# Binding the strands and loops of Deinococcus ApaG

The target was the Co2+/Mg2+ efflux protein ApaG from Deinococcus, possibly a single domain of it. Its binding site combined strand residues, including Val35, Tyr38, Arg55, Trp57 and the stretch from Asp90 to Thr94, with loop residues around His28 and Ile75. All structures and binding outcomes here were computed, not measured.

Target sequence: MSEFAERPLHVAAPEVRVSVTVQHLAAHSRAGRQVFSYLIRIENHAADSWQIMARHWQITDGSGRETRVEGEGVIGQQPIIAPGGVFVYDSFVTLEDVPGSMSGYYELRDAWGQTGRAPIPAFALAVPTDNSLRELN

Starting design: SDEELARLIENKNLKDLLRFLRAQVERVKRKHDTPELDRLLRMIDAALAIDDDDPDAIPRRRAVIERVEGFFT

The predicted pose of the binder on its target:
Amino acid sequence: MSEFAERPLHVAAPEVRVSVTVQHLAAHSRAGRQVFSYLIRIENHAADSWQIMARHWQITDGSGRETRVEGEGVIGQQPIIAPGGVFVYDSFVTLEDVPGSMSGYYELRDAWGQTGRAPIPAFALAVPTDNSLRELN
Amino acid sequence: SDEELARLIENKNLKDLLRFLRAQVERVKRKHDTPELDRLLRMIDAALAIDDDDPDAIPRRRAVIERVEGFFT
Repeated sequence: MSEFAERPLHVAAPEVRVSVTVQHLAAHSRAGRQVFSYLIRIENHAADSWQIMARHWQITDGSGRETRVEGEGVIGQQPIIAPGGVFVYDSFVTLEDVPGSMSGYYELRDAWGQTGRAPIPAFALAVPTDNSLRELN
Repeated sequence: SDEELARLIENKNLKDLLRFLRAQVERVKRKHDTPELDRLLRMIDAALAIDDDDPDAIPRRRAVIERVEGFFT
């Protein structure tokens, strides 16, 4: 059970849903540096608007190294997501050792200053090893 | 020399990555333009412009890449 996923009792868990799609960018990758893009959808299913204030990531690489990343906003923005609204963005991450994983949460705030969190489901950072590698045998 | 070839290859790889990062900063800038994005672009362009023979070319390019990658992660 990841300590990173636990939410303090004074922090709300509004119905803000996060989903992630990941793609390996082979054209920008090389030995010792693998590049992954990730597309994130943040859907506000709550009755109030929620602002994305900060991101908190835990990244595990193929050697088992864990890195925590914290920063204000996402891609330089602190979007406010109205009830029923969606915010979509994509970004990227690089790893020296694969396969790895990412997980975390967004820190949220509503119009009244109430703090909340939205968990980010863990996703794998893996290089596809399918048919092209089998043909090299 | 083998040392000269290694520097050439590394600087080429670093410039390729800087160009990729530049494209990503431009994508974000088209959606939400901020002074931070302008600073990132200036840092990238300065790193690309360093003479490959400059003894600081590799470490300076690596530093800029790390800074820009931190913005995106």

The binder was a three-helix miniprotein of 73 residues. Each trial mutated the working design, the best so far, and was compared with it. Mutations always refer to the binder.

## The first helix and the C-terminal end

Trial 1 combined Phe20Ala, Val28Arg and Phe71Tyr. Phe20 had rested against target Leu25, His28, Val35 and Phe92, Val28 had grazed target Ile75, and Phe71 had covered Ile75 and Gly76. The set likely made a looser binder. Arg28 reached Ile75 and the Tyr71 backbone bonded to target Arg55, but Ala20 held no lasting contact, and binder Arg27 lost its salt bridge to target Asp90. Removing the ring at 20 was a plausible, though not isolated, cause.

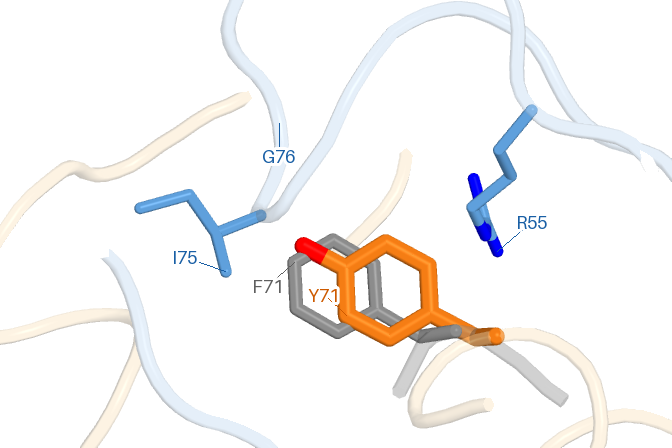
Phe71Tyr beside target Arg55, Ile75 and Gly76, with the old side chain gray, the new one orange and target residues blue. The close-ups each come from a single predicted structure, whose polar contacts are dashed; only those that persist from model to model count as bonds in the text.

Trial 2 paired Glu10Pro, at a residue that had brushed target Arg30, with Arg27Met, at the salt bridge to target Asp90. The result was probably a worse binder. Pro10 made no stable contact and Met27 only skimmed Asp90. Either the lost charge pair or a proline in helix 1 could have been responsible.

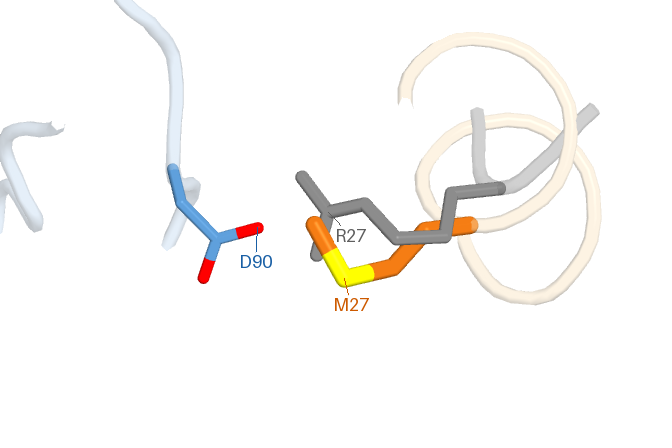
Arg27Met beside target Asp90.

Trial 3 made Val28Ile, Glu69Ser and Phe71Lys. Val28 and Phe71 had flanked target Ile75, while Glu69 had hydrogen-bonded to target Thr94. With these in place, predicted binding was far weaker. Ile28 settled against Ile75, but Ser69 lost Thr94, and Lys71 left Ile75 and Gly76, making only a backbone bond to target Arg55. A charged chain may have been a poor substitute for the ring on that nonpolar patch.

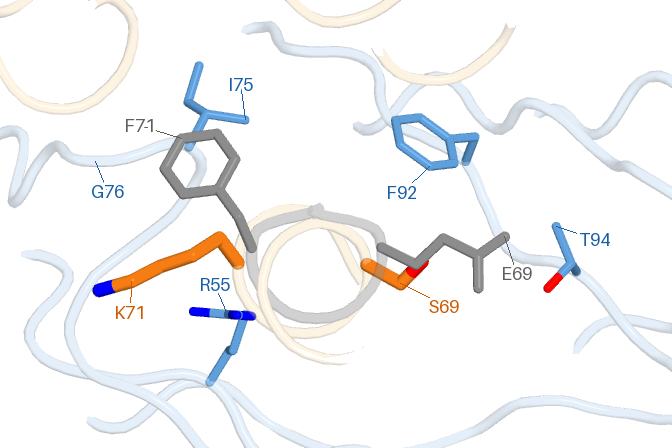
Phe71Lys and Glu69Ser with target Arg55, Ile75, Gly76, Phe92 and Thr94.

Trial 4 combined Val28Asn and Phe71Tyr, both near target Ile75, with Thr73Leu. The terminal Thr73 had touched target Val69 and bonded through its backbone to target Arg55 and Trp57. Together they left predicted binding about as it was. Leu73 added target Ile59, Val93 and a backbone bond to Tyr38, while Asn28 and Tyr71 made only glancing contacts. A gain at 73 may have offset a loss at 71.

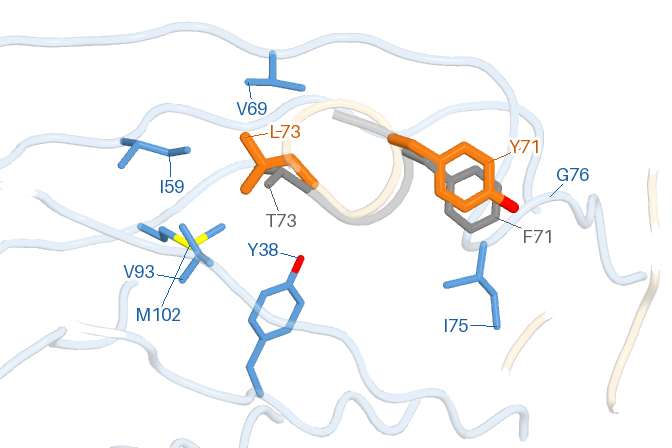
Thr73Leu and Phe71Tyr with target Tyr38, Ile59, Val69, Ile75, Gly76, Val93 and Met102.

Trial 5 made Arg27Phe alone, replacing the binder's partner for target Asp90. Predicted affinity fell. The ring lay against Asp90 but could not balance its charge. Together with the earlier methionine, this suggested that the salt bridge mattered more than simply covering the aspartate.

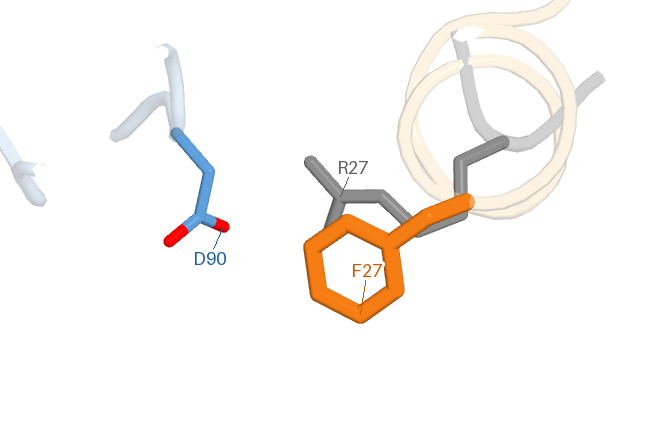
Arg27Phe beside target Asp90.

## The terminal residue and the loop after helix 1

Trial 6 made Thr73Val, at the residue touching target Val69 and backbone-bonded to target Arg55 and Trp57. This likely made a tighter binder, and it became the working design. Val73 kept those contacts and added target Val93 and a backbone bond to target Tyr38. Exchanging a hydroxyl for a methyl preserved the branched shape and probably suited the nonpolar surroundings better.

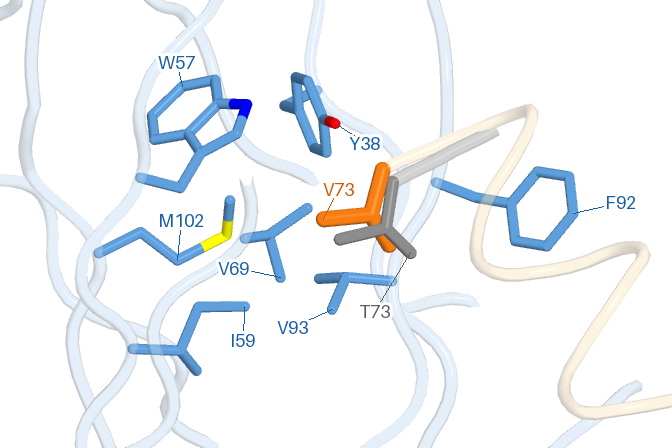
Thr73Val among target Tyr38, Trp57, Ile59, Val69, Phe92, Val93 and Met102.

Trial 7 made His32Gln in the binder loop that leaned on target Gln77. This was probably a neutral change. Gln32 kept the contact and added a hydrogen bond to Gln77, which may have been worth little where water could supply the same bond. His32 stayed.

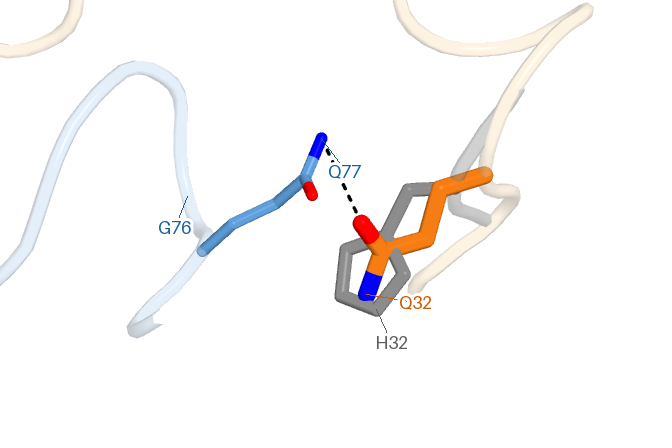
His32Gln near target Gly76 and Gln77.

Trial 8 paired Asp16Gln, at a position without lasting target contact, with Val73Lys, at the residue nestled against target Val69 and Val93. With both in place, modelled binding was weaker. Gln16 remained unengaged, while Lys73 lost Val93 and the backbone bond to target Tyr38. A long, charged side chain probably fitted this hydrophobic pocket poorly.

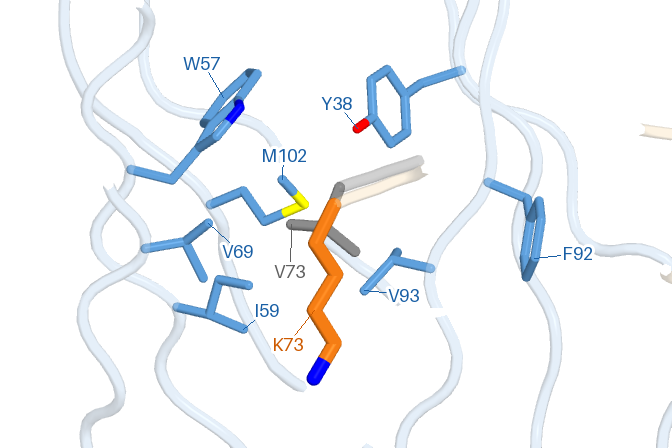
Val73Lys among target Tyr38, Trp57, Ile59, Val69, Phe92, Val93 and Met102.

## Around target Phe92

Trial 9 combined Phe20Gln, Phe71Thr and Phe72Tyr. Phe20 and Phe72 had both met target Phe92, with the Phe72 backbone bonded to target Tyr38 and Ser91, while Phe71 had covered target Ile75 and Gly76. The mutations sharply weakened predicted binding. The binder could no longer be placed reliably, so no new contacts could be read. Making all these aromatic positions more polar probably removed too much hydrophobic contact.

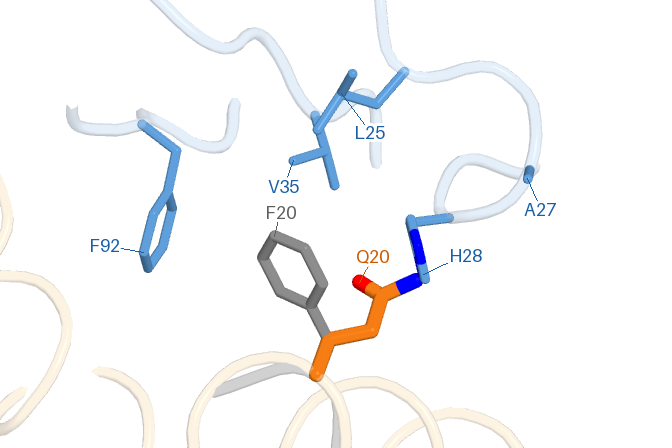
Phe20Gln, overlaid on the working design's pose, with target Leu25, Ala27, His28, Val35 and Phe92.

Trial 10 made Leu17Glu, Phe71Ala and Phe72Asn. Leu17 had lain along target Arg33, and the two rings had met target Ile75, Gly76 and Phe92. Predicted affinity fell steeply, and the model found no dependable arrangement. Any attraction between Glu17 and Arg33 apparently could not make up for the nonpolar side chains removed.

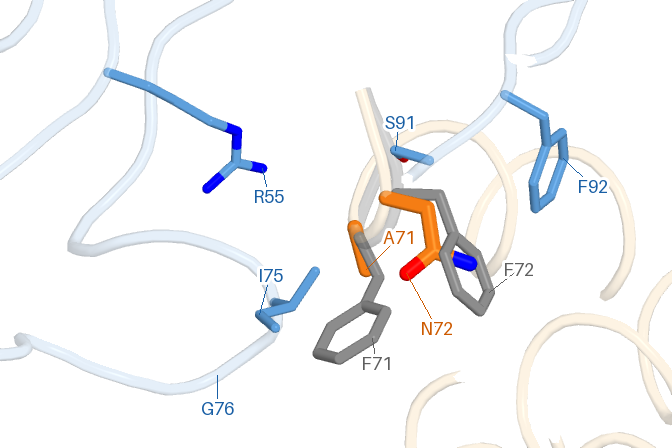
Phe72Asn and Phe71Ala with target Arg55, Ile75, Gly76, Ser91 and Phe92.

Trial 11 combined Leu17Ile, Glu69Gln and Phe72Glu, at residues that had contacted target Arg33, Thr94 and Phe92, respectively. They likely made a much looser binder, whose placement was again uncertain. The first two mutations were fairly conservative, making the charge at 72 the leading suspect.

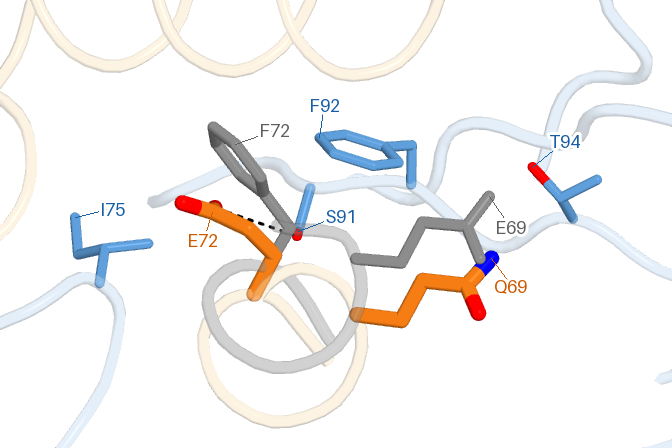
Phe72Glu and Glu69Gln with target Ile75, Ser91, Phe92 and Thr94.

Trial 12 made only Phe72Arg, exchanging the ring that sat against target Phe92. This was probably a far worse binder, with no trustworthy bound structure. One mutation at 72 was thus enough to unsettle the predicted complex. The phenyl ring probably both buried nonpolar surface and held the backbone in position to bond with target Tyr38 and Ser91.

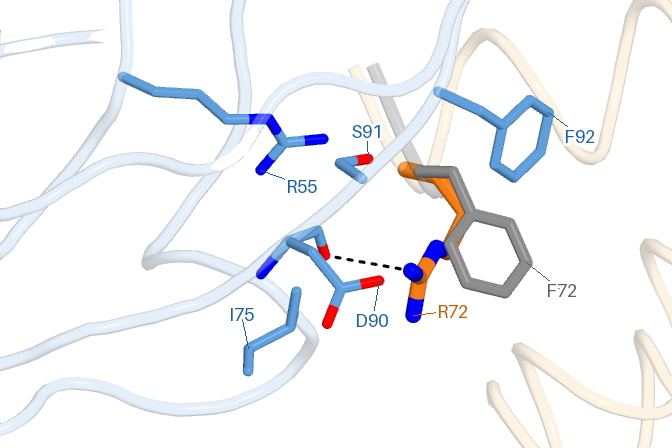
Phe72Arg with target Arg55, Ile75, Asp90, Ser91 and Phe92.

Trial 13 made Phe20Met, at the ring spanning target Leu25, His28, Val35 and Phe92. With methionine there, predicted binding was weaker. Met20 kept His28 and Val35 but lost Leu25 and Phe92, and binder Val73 lost its backbone bonds to target Tyr38 and Trp57. A flexible chain seemed a poor replacement for a broad, rigid ring, even though both were hydrophobic.

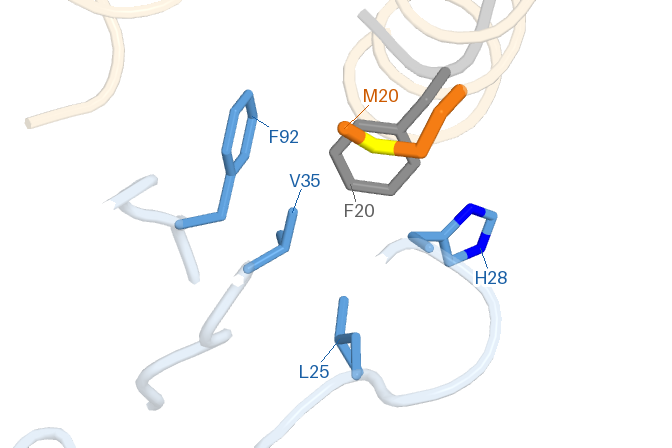
Phe20Met with target Leu25, His28, Val35 and Phe92.

## The His28 loop, Thr94 and the terminal pocket

Trial 14 paired Asn13Asp with Glu69Val. Asn13 had hydrogen-bonded to target Arg30 and, through the backbone, to target Arg33, while Glu69 had bonded to target Thr94. The pair strengthened predicted binding and entered the working design. Asp13 formed salt bridges with those arginines, and binder Val69 rested against Thr94. Charge pairing and nonpolar contact were both plausible gains, but neither mutation was tested alone. Binder Phe20 meanwhile slipped off target Val35, and the Phe72 backbone lost its bond to target Tyr38.

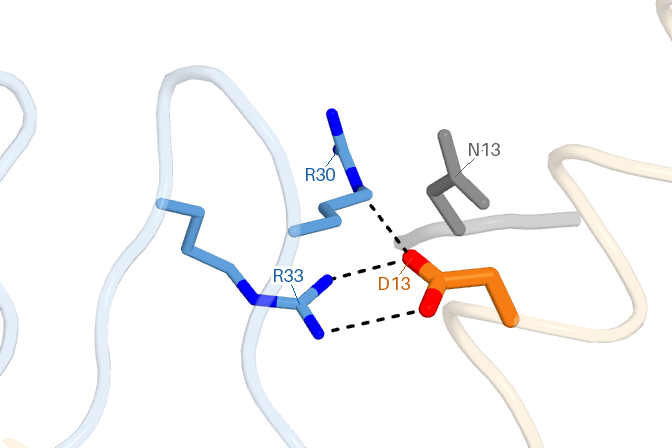
Asn13Asp with target Arg30 and Arg33.

Trial 15 combined Phe20Trp with Gly70Ala. Phe20 had contacted target Leu25, His28 and Phe92, and the Gly70 backbone had bonded to target Arg55. Predicted affinity stayed about where it was, and neither mutation was kept. Trp20 reached the same partners, while Ala70 lost the bond and only grazed Arg55. Both may have been neutral, or a small gain and loss may have cancelled.

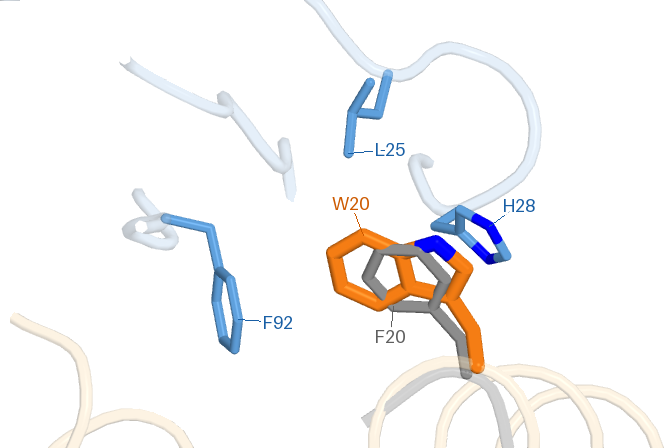
Phe20Trp with target Leu25, His28 and Phe92.

Trial 16 made Phe20Met and Val69Met, at binder residues facing the target's Leu25, His28 and Phe92, and its Thr94, respectively. The pair likely made a looser binder. Met20 retained those neighbors and Met69 added Phe92 to Thr94, so the contacts did not explain the decline. It did agree with the earlier result for methionine at 20.

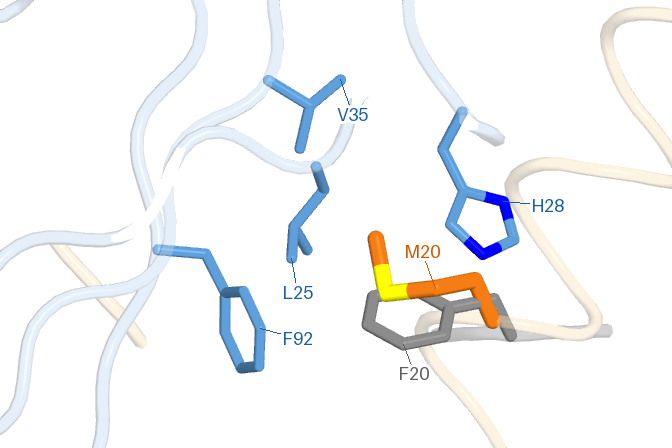
Phe20Met with target Leu25, His28, Val35 and Phe92.

Trial 17 combined Leu17Phe, Phe20Trp and Arg39Glu. Leu17 had touched target His28 and Arg33, Phe20 had touched target Leu25, His28 and Phe92, and Arg39 in helix 2 had made no lasting contact. This was probably a better binder, and it became the working design. Both new rings reached target Val35, Trp20 hydrogen-bonded to His28, and binder Phe72 regained its backbone bond to target Tyr38. Glu39 stayed off the interface. The larger rings may have filled this surface jointly, since Trp20 had brought no net gain alongside Gly70Ala, but no mutation could be credited individually.

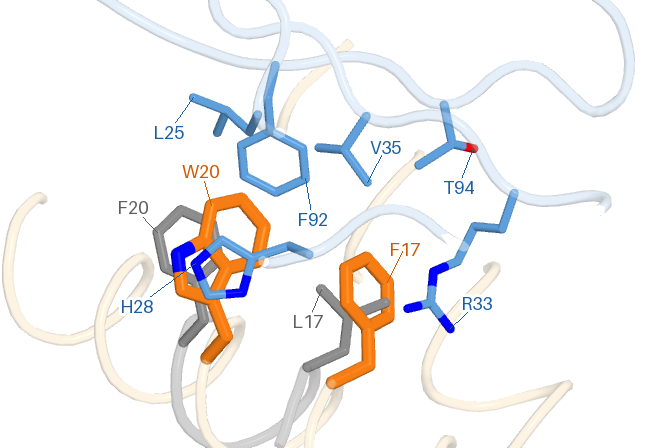
Phe20Trp and Leu17Phe with target Leu25, His28, Arg33, Val35, Phe92 and Thr94.

Trial 18 paired the reversal Phe17Leu with Val73Arg. Phe17 had contacted target His28, Arg33 and Val35, while Val73 had sat against target Val69 and Val93. With these mutations, predicted binding was far weaker. Leu17 kept only Arg33. Arg73 still touched the target valines but lost its backbone bonds to target Tyr38 and Trp57. The smaller residue at 17 and the bulky charge at 73 could both have contributed.

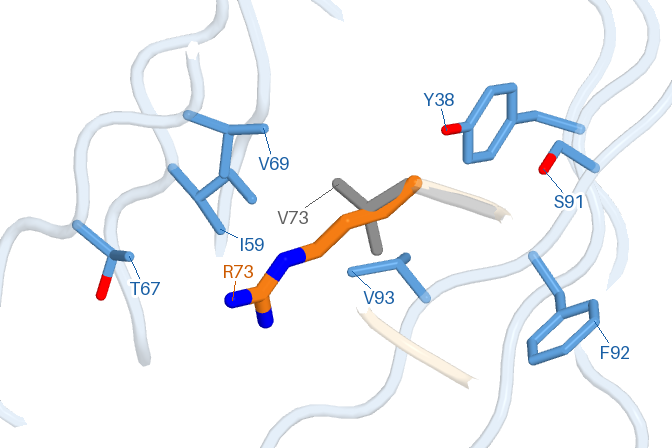
Val73Arg among target Tyr38, Ile59, Thr67, Val69, Ser91, Phe92 and Val93.

## What the target favored

The best design came from trial 17 and carried Asn13Asp, Leu17Phe, Phe20Trp, Arg39Glu, Glu69Val and Thr73Val. It was predicted to bind far better than the starting design, with a confidently modelled interface.

Final design: SDEELARLIENKDLKDFLRWLRAQVERVKRKHDTPELDELLRMIDAALAIDDDDPDAIPRRRAVIERVVGFFV

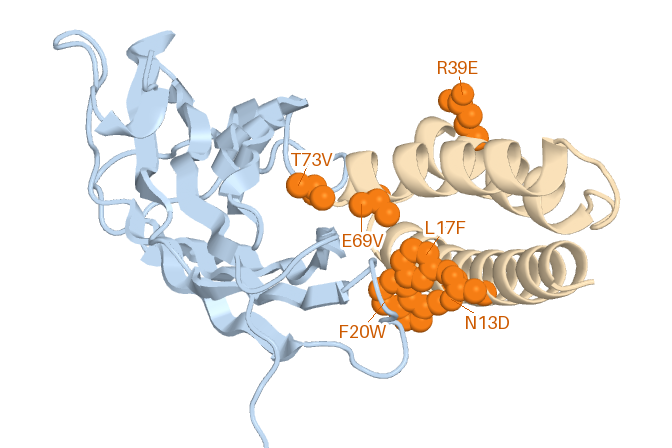
The final complex, with the target pale blue, the binder pale orange and side chains that differ from the start as orange spheres.

At the binder's C-terminal end, the predictions favored Phe72 against target Phe92 and a compact hydrophobic residue at 73 against target Val69 and Val93, with the backbone bonding to target Tyr38, Arg55, Trp57 and Ser91. Phe71 over target Ile75 and Gly76, and Gly70 beside Arg55, were worth retaining, although they were changed only in combinations.

Along helix 1, they favored a large aromatic residue at 20, best as Trp20 alongside Phe17, covering the target surface around His28 and Val35. They also favored charges that complemented the target: Arg27 opposite its Asp90, and Asp13 opposite its Arg30 and Arg33. The support for Asp13 was shared with binder Val69, which lay against target Thr94.

The predictions argued against charged side chains at binder positions 71 to 73, small or flexible residues at 20, and nonpolar replacements for Arg27. Every variant that replaced Phe72 lost its reliable placement on the target, making that ring the first residue to preserve.